The target was an adenylyltransferase/cytidyltransferase family protein from an unclassified Desulfovibrio.

Target sequence: MRIAMYPGTFDPLTNGHLSLIRRGCEVFDQIIVAVADNTPKRPLFSHEERVNMAREALKDEPRACVEPFSGLTVEYAAQRGAC

Starting antibody Fv, numbered sequentially along each chain: VH: QVQLQESGPGLVKPSETLSLTCTVSGGSISFLIYYWGWIRQPPGKGLEWIGSISSDGSTEYNPSLKSRVTISVDTSKNQFSLKMNSMTAADTAVYYCARAVLVIYLDTGLQVQEIFAYWGQGTLVTVSS VL: QSALTQPPSVSGAPGQRVAISCTGSSANIGAGYAVHWYQQLPRTAPKLLIYGSDQRSSGVPDRFSGSQSGTSASLVITGLQPEDEADYFCQSTDSSSGGTVFGTGTKVTVL

All structures and outcomes below are computed predictions that have not been verified by measurement.

## Candidate 1

Heavy-chain L102R, V103R and Y105F altered CDR-H3. Leu102 had contacted target Ala4 and Phe28 and hydrogen-bonded backbone to backbone with Met5. Val103 had touched target Pro7, while Tyr105 had no stable partner. Predicted affinity decreased sharply. The complex could not be modelled reliably, perhaps because adjacent arginines were hard to accommodate against this largely nonpolar strand.

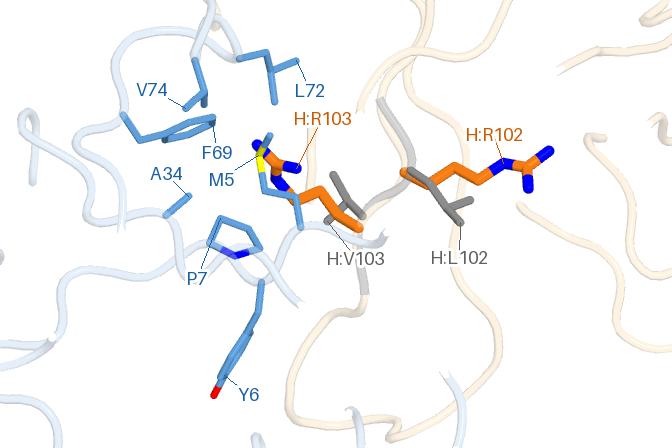
Heavy-chain L102R and V103R, overlaid on the earlier pose near target Met5, Tyr6 and Pro7, with old side chains gray, new ones orange and target residues blue. In every panel, a dashed line is a polar contact in that particular model; the description keeps to bonds found in a majority of the models.

## Candidate 2

Heavy-chain L106I was paired with light-chain S58I. Leu106 had rested against target Tyr6, Leu20 and Ile21, and Ser58 had made no lasting contact. Predicted affinity was essentially unchanged, and the starting design remained the running best. Heavy-chain Ile106 kept target Tyr6 and Leu20, while light-chain Ile58 only grazed Ser70 and Glu75. The leucine isomer probably preserved most of the hydrophobic fit.

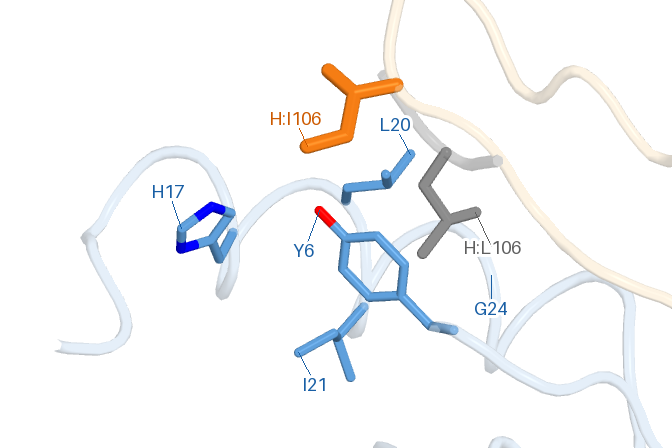
Heavy-chain L106I beside target Tyr6, Leu20 and Ile21.

## Candidate 3

The changes were heavy-chain Y34M and I104S. Tyr34 in CDR-H1 had brushed target Gln79, and Ile104 had contacted target Ala4 and Phe28 while bonding to the Met5 backbone. This candidate was a poorer predicted binder. Met34 found no partner, and Ser104 retained only the backbone bond. Lost nonpolar packing may have outweighed a new salt bridge from heavy-chain Arg99 to target Glu75.

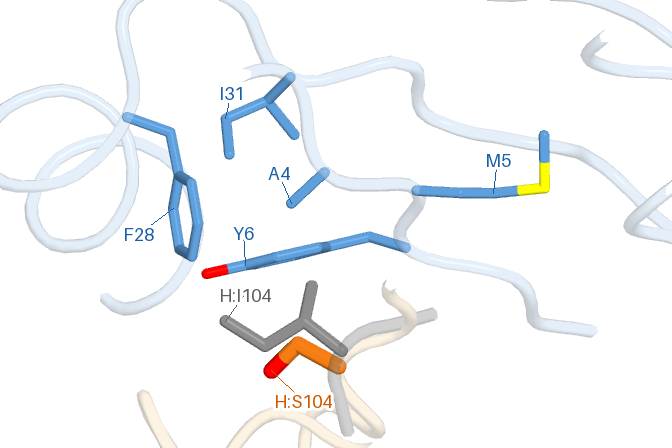
Heavy-chain I104S beside target Ala4, Met5 and Phe28.

## Candidate 4

Heavy-chain L32V and Y34H replaced a leucine lying against target Met1 and Ile3 and the tyrosine near target Gln79. The result was expected to be a weaker binder. In a shifted pose, Val32 kept only target Ile3, His34 skimmed target Glu75, and heavy-chain Asp56 lost its hydrogen bond to the target Met1 backbone. The shorter valine may have covered the target's N-terminus less well.

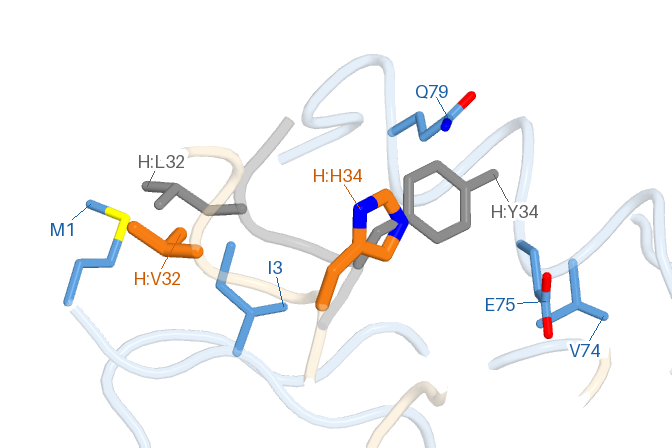
Heavy-chain L32V and Y34H near target Met1, Ile3 and Glu75.

## Candidate 5

This candidate combined heavy-chain F31A, V103Y and V112E, whose original residues had touched target Gln79, Pro7 and Phe28, respectively. Predicted affinity decreased. Ala31 made no contact, although Tyr103 added target Met5 and Glu112 formed a salt bridge with target Arg2 while staying against Phe28. Removing the Phe31 ring or placing a charge beside a nonpolar surface could have offset those gains.

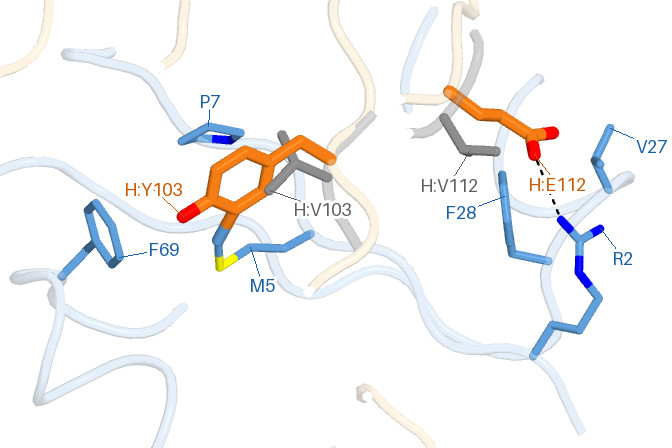
Heavy-chain V103Y and V112E with target Arg2, Met5, Pro7 and Phe28.

## Candidate 6

Heavy-chain L32T, Y34K and I115V came next. Leu32 had covered target Met1 and Ile3, Tyr34 had grazed target Gln79, and Ile115 had lacked a steady partner. The combination was a poorer predicted binder. Thr32 retained only target Met1, Lys34 lightly touched target Ala78, and Val115 reached target Val74. The smaller, more polar threonine was plausibly a worse match for target Ile3.

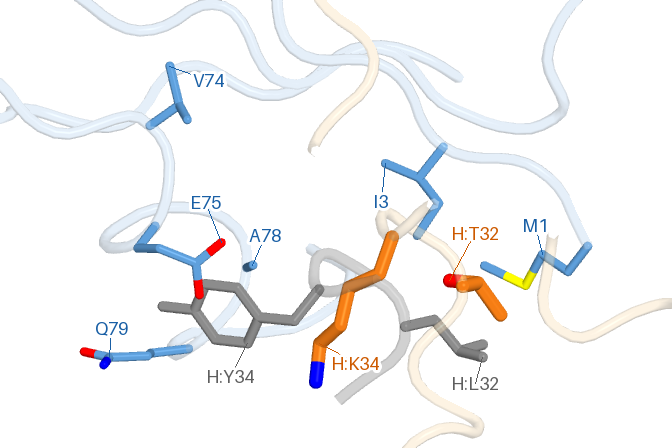
Heavy-chain L32T and Y34K near target Met1, Ile3 and Ala78.

## Candidate 7

Heavy-chain L32W and Y34E again replaced the residues facing target Met1, Ile3 and Gln79. This pair was expected to give a weaker binder. Trp32 contacted target Ile3, Gly81 and Ala82 but left Met1, and Glu34 had no partner. Leucine may have fitted better than either smaller or bulkier residues, although position 34 had changed alongside it each time.

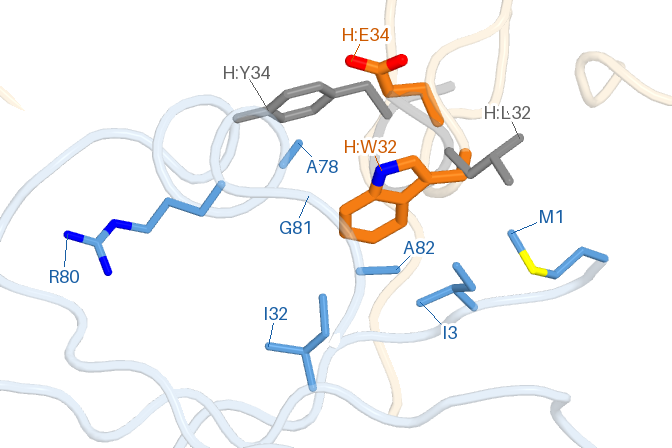
Heavy-chain L32W and Y34E near target Ile3, Gly81 and Ala82.

## Candidate 8

Heavy-chain L102S and D107T removed the leucine against target Ala4 and Phe28 and an aspartate hydrogen-bonded to target Tyr6. Predicted affinity decreased. The pose moved, Ser102 kept only its backbone bond to target Met5, and Thr107 made no contact. Backbone pairing apparently could not make up for the missing side-chain interactions.

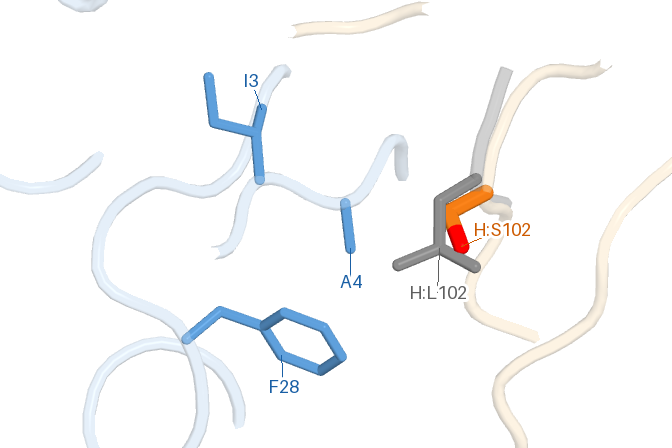
Heavy-chain L102S beside target Ile3, Ala4 and Phe28.

## Candidate 9

Heavy-chain V101I and L110G both lay in CDR-H3. Val101 had no persistent contact, and Leu110 had only brushed Gly24 and Val27 on a target helix. The candidate was a comparable predicted binder and was not kept. In an altered pose, Ile101 met target Met5 and Leu72, while Gly110 touched nothing. A small gain and a small loss may have cancelled.

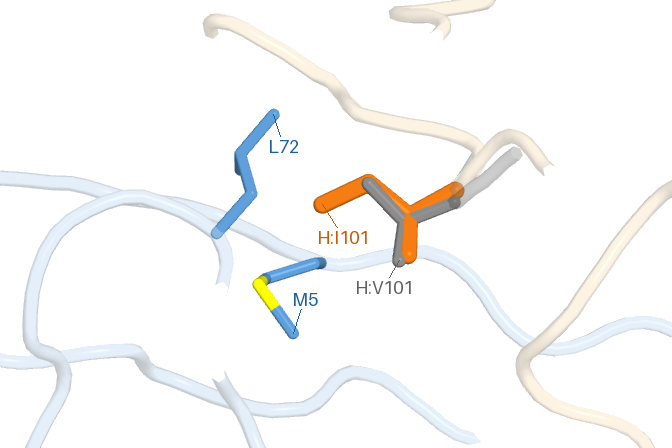
Heavy-chain V101I beside target Met5 and Leu72.

## Candidate 10

Heavy-chain I115L was combined with light-chain Q55G and S57H in CDR-L2. None of the original residues had a steady target contact. Predicted affinity increased, and the candidate became the running best.

The pose shifted, and the light-chain His57 backbone hydrogen-bonded to target Asn38. Light-chain Gly55 remained free, and heavy-chain Leu115 grazed target Phe69 and Leu72. Elsewhere, heavy-chain Arg99 paired with target Glu75, heavy-chain Tyr118 bonded to the target Gly71 backbone, and light-chain Tyr51 reached target Pro7. The heavy-chain Asp56 bond to target Met1 was lost. Glycine's flexibility may have helped CDR-L2 settle against the target's polar loop, but no change was tested alone.

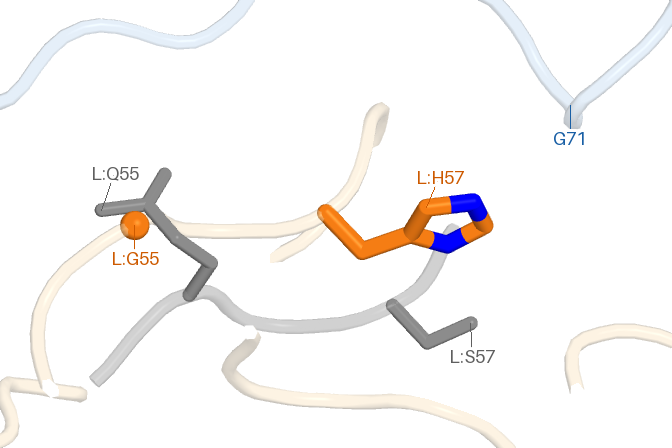
Light-chain S57H and Q55G, shown with target Gly71.

## Candidate 11

Heavy-chain A117F and light-chain R56Y were made on the new running best. Ala117 had touched target Leu72, and Arg56 had hydrogen-bonded to target Asn38 and the Thr39 backbone. Predicted affinity stayed about level, so neither change was kept. Phe117 met target Phe69 and Tyr56 met target Pro40. Light-chain His57 and Ser58 lost their bonds to target Asn38 and Asp37, but light-chain Asp54 gained a salt bridge with target Lys41. The new interactions probably balanced the old.

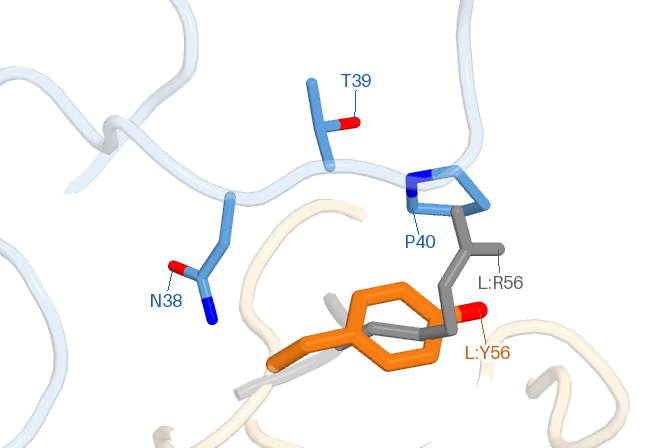
Light-chain R56Y beside target Asn38, Thr39 and Pro40.

## Candidate 12

Light-chain R56Y was repeated with heavy-chain V103S and Y118W. Arg56 had bonded to target Asn38 and Thr39, Val103 had touched target Pro7, and Tyr118 had bonded to target Gly71. This version was expected to be a weaker binder. Tyr56 contacted target Pro40 and bonded to Asn38 through its backbone. Ser103 stayed against target Pro7, and Trp118 only skimmed target Val74. Since R56Y had been tolerated before, the heavy-chain changes were the likelier cause.

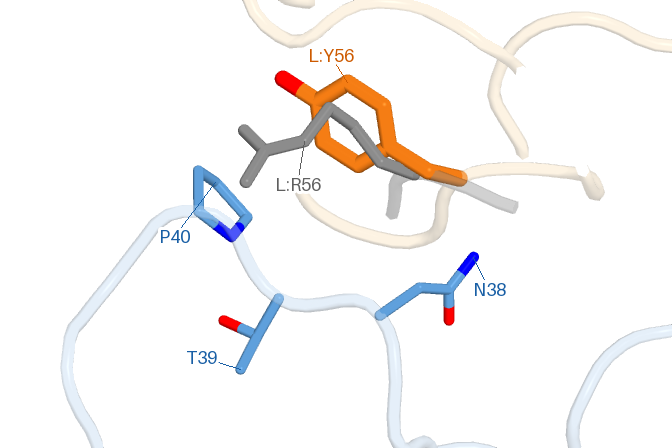
Light-chain R56Y with target Asn38, Thr39 and Pro40.

## Candidate 13

Heavy-chain I33L accompanied the light-chain framework change Y51T. Ile33 had contacted target Ile3 and Ala78, and Tyr51 had lain against target Pro7 and Phe69. A poorer predicted binder resulted. Leu33 touched target Ile3, Met5, Ile32 and Ala77, but Thr51 touched nothing. The pose moved, and light-chain Arg56 lost its bond to target Asn38. The tyrosine ring may have anchored the light chain on a patch that threonine could not reach.

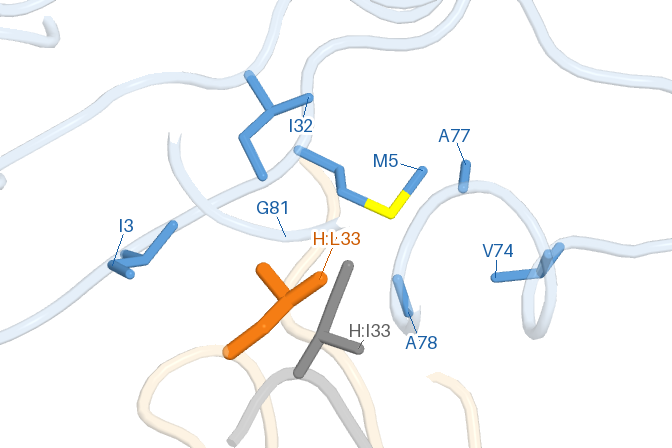
Heavy-chain I33L among target Ile3, Met5, Ile32 and Ala77.

## Candidate 14

The changes were heavy-chain I104R and Y105S. In the running best, Ile104 contacted target Ala4, Tyr6, Phe28 and Ile31 and paired with the Met5 backbone, while Tyr105 touched target Pro7. Predicted affinity changed little, and the running best stood. In a shifted pose, Arg104 kept the backbone bond and target Tyr6, whereas Ser105 had no partner. Arginine's long aliphatic segment may have provided packing that serine at position 104 had not.

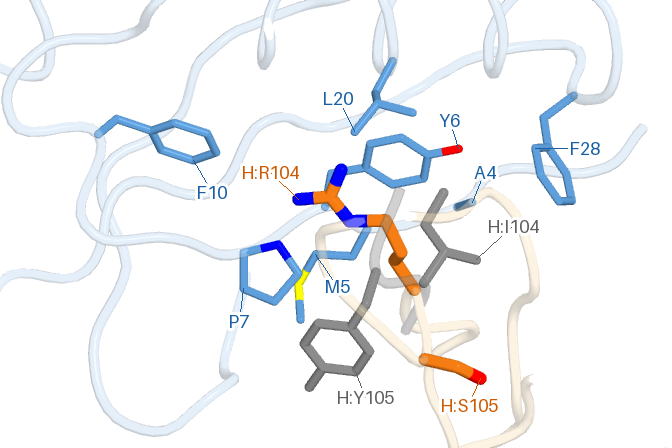
Heavy-chain I104R and Y105S near target Met5, Tyr6 and Pro7.

## Candidate 15

Heavy-chain Y34H and Y118Q replaced tyrosines that rested against target Glu75 and hydrogen-bonded to the target Gly71 backbone, respectively. The candidate was expected to be a stronger binder and became the running best. His34 stayed against target Glu75, while Gln118 made no stable contact. These contacts did not explain the gain. Y34H had also appeared in the poorer predicted candidate 4, with a different partner change and background.

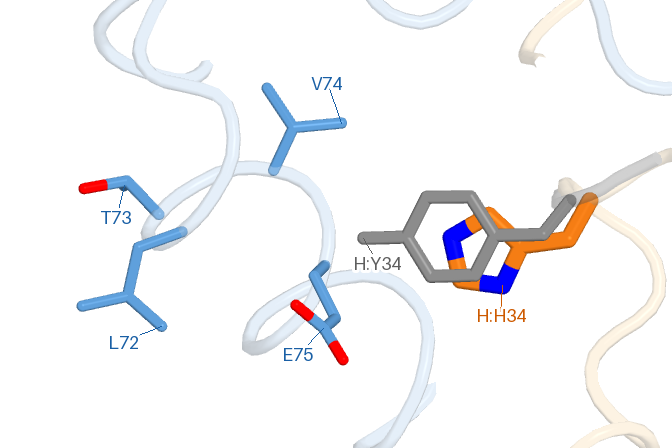
Heavy-chain Y34H near target Val74 and Glu75.

## Candidate 16

Heavy-chain L32S, S54L and V101I were introduced together. Leu32 had touched target Met1, Val101 had touched target Met5, and Ser54 in CDR-H2 had no steady partner. Predicted affinity decreased. Ser32 only brushed target Met1 and Ile3, Leu54 remained unengaged, and Ile101 kept target Met5. Reduced packing at position 32 was a plausible cause, though S54L could have contributed.

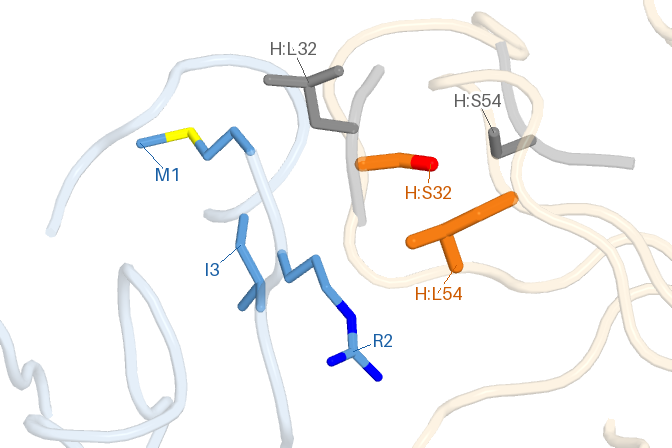
Heavy-chain L32S and S54L near target Met1, Arg2 and Ile3.

## Candidate 17

Heavy-chain S54L was paired with Q118Y, which restored the original tyrosine. Neither Ser54 nor Gln118 had held a target contact. The outcome was a poorer predicted binder. Leu54 again found no partner, and Tyr118 grazed target Gly71 and Glu75 without recovering its hydrogen bond. Together with candidate 15, this suggested a preference for glutamine at position 118, but an unpartnered leucine at 54 could equally have been responsible.

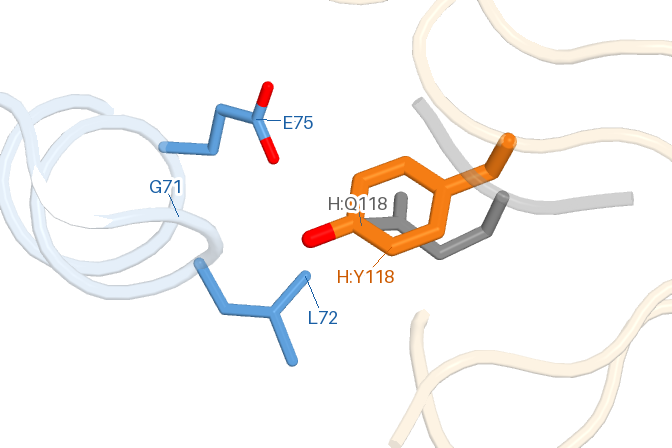
Heavy-chain Q118Y near target Gly71, Leu72 and Glu75.

## Candidate 18

Heavy-chain R99N and L106M replaced the arginine salt-bridged to target Glu75 and the leucine against target Tyr6, Leu20 and Ile21. Predicted affinity increased, and both changes were kept. Asn99 had no target contact, while Met106 reached target Gly16 and His17. Heavy-chain Ile104 exchanged target Ala4 for Leu20, and heavy-chain Leu32 and Val103 gained target Ile3 and Met5, respectively. The flexible methionine may have let CDR-H3 fit the helix better, although its effect was not separated from that of R99N.

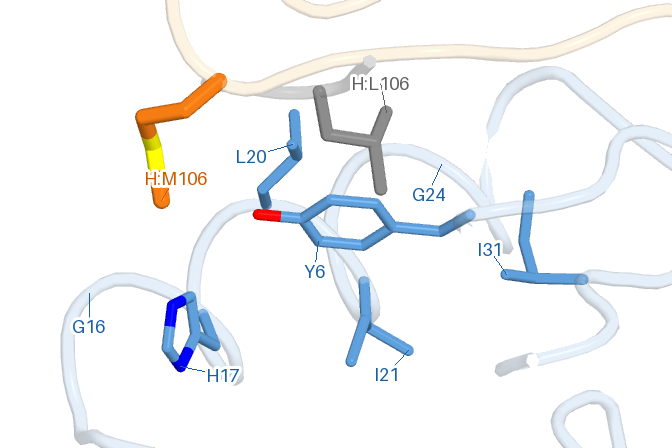
Heavy-chain L106M near target Gly16, His17, Leu20 and Ile21.

## Final design and target preferences

Candidate 18 was the best overall, with a confidently modelled interface, and was expected to be a much stronger binder than the starting design. It carried heavy-chain Y34H, R99N, L106M, I115L and Y118Q and light-chain Q55G and S57H.

Final sequence: VH: QVQLQESGPGLVKPSETLSLTCTVSGGSISFLIHYWGWIRQPPGKGLEWIGSISSDGSTEYNPSLKSRVTISVDTSKNQFSLKMNSMTAADTAVYYCANAVLVIYMDTGLQVQELFAQWGQGTLVTVSS VL: QSALTQPPSVSGAPGQRVAISCTGSSANIGAGYAVHWYQQLPRTAPKLLIYGSDGRHSGVPDRFSGSQSGTSASLVITGLQPEDEADYFCQSTDSSSGGTVFGTGTKVTVL

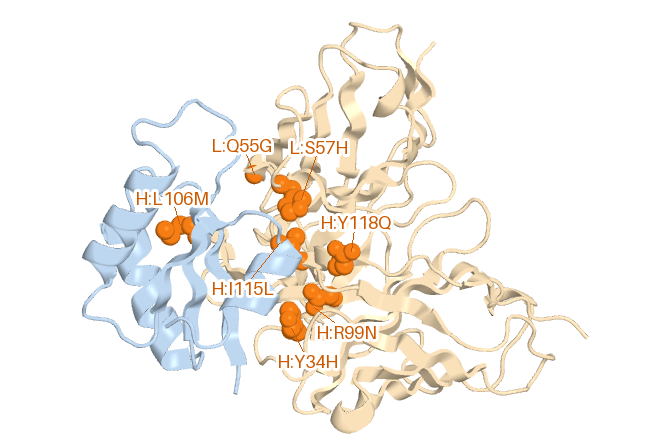
The final complex, with the target pale blue, the binder pale orange and side chains that differ from the start as orange spheres.

The predictions favored a largely hydrophobic CDR-H3 along the target's first strand. Heavy-chain Leu102 and Ile104 paired with the target Met5 backbone, and Val101, Val103 and Tyr105 covered target Met5 and Pro7. Heavy-chain Met106 and Leu110 lined the target helix from Gly16 to Val27, and Val112 met target Phe28. At the strand's beginning, target Met1 and Ile3 suited medium-sized aliphatic residues, supplied by heavy-chain Leu32 and Ile33.

On the light chain, the predictions favored aromatic Tyr51 against target Pro7 and Phe69. The target loop from Asp37 to Thr39 suited hydrogen-bonding partners, provided by light-chain Arg56 and Ser58 and the backbones of His57 and Val60.

The predictions argued against adjacent arginines at heavy-chain 102 and 103, serine at 102 to 104, replacing heavy-chain Leu32 or light-chain Tyr51, and leucine at heavy-chain 54, although each was tested only alongside other changes. New salt bridges were an unreliable guide to predicted affinity, and the best design did without the one from heavy-chain Arg99 to target Glu75.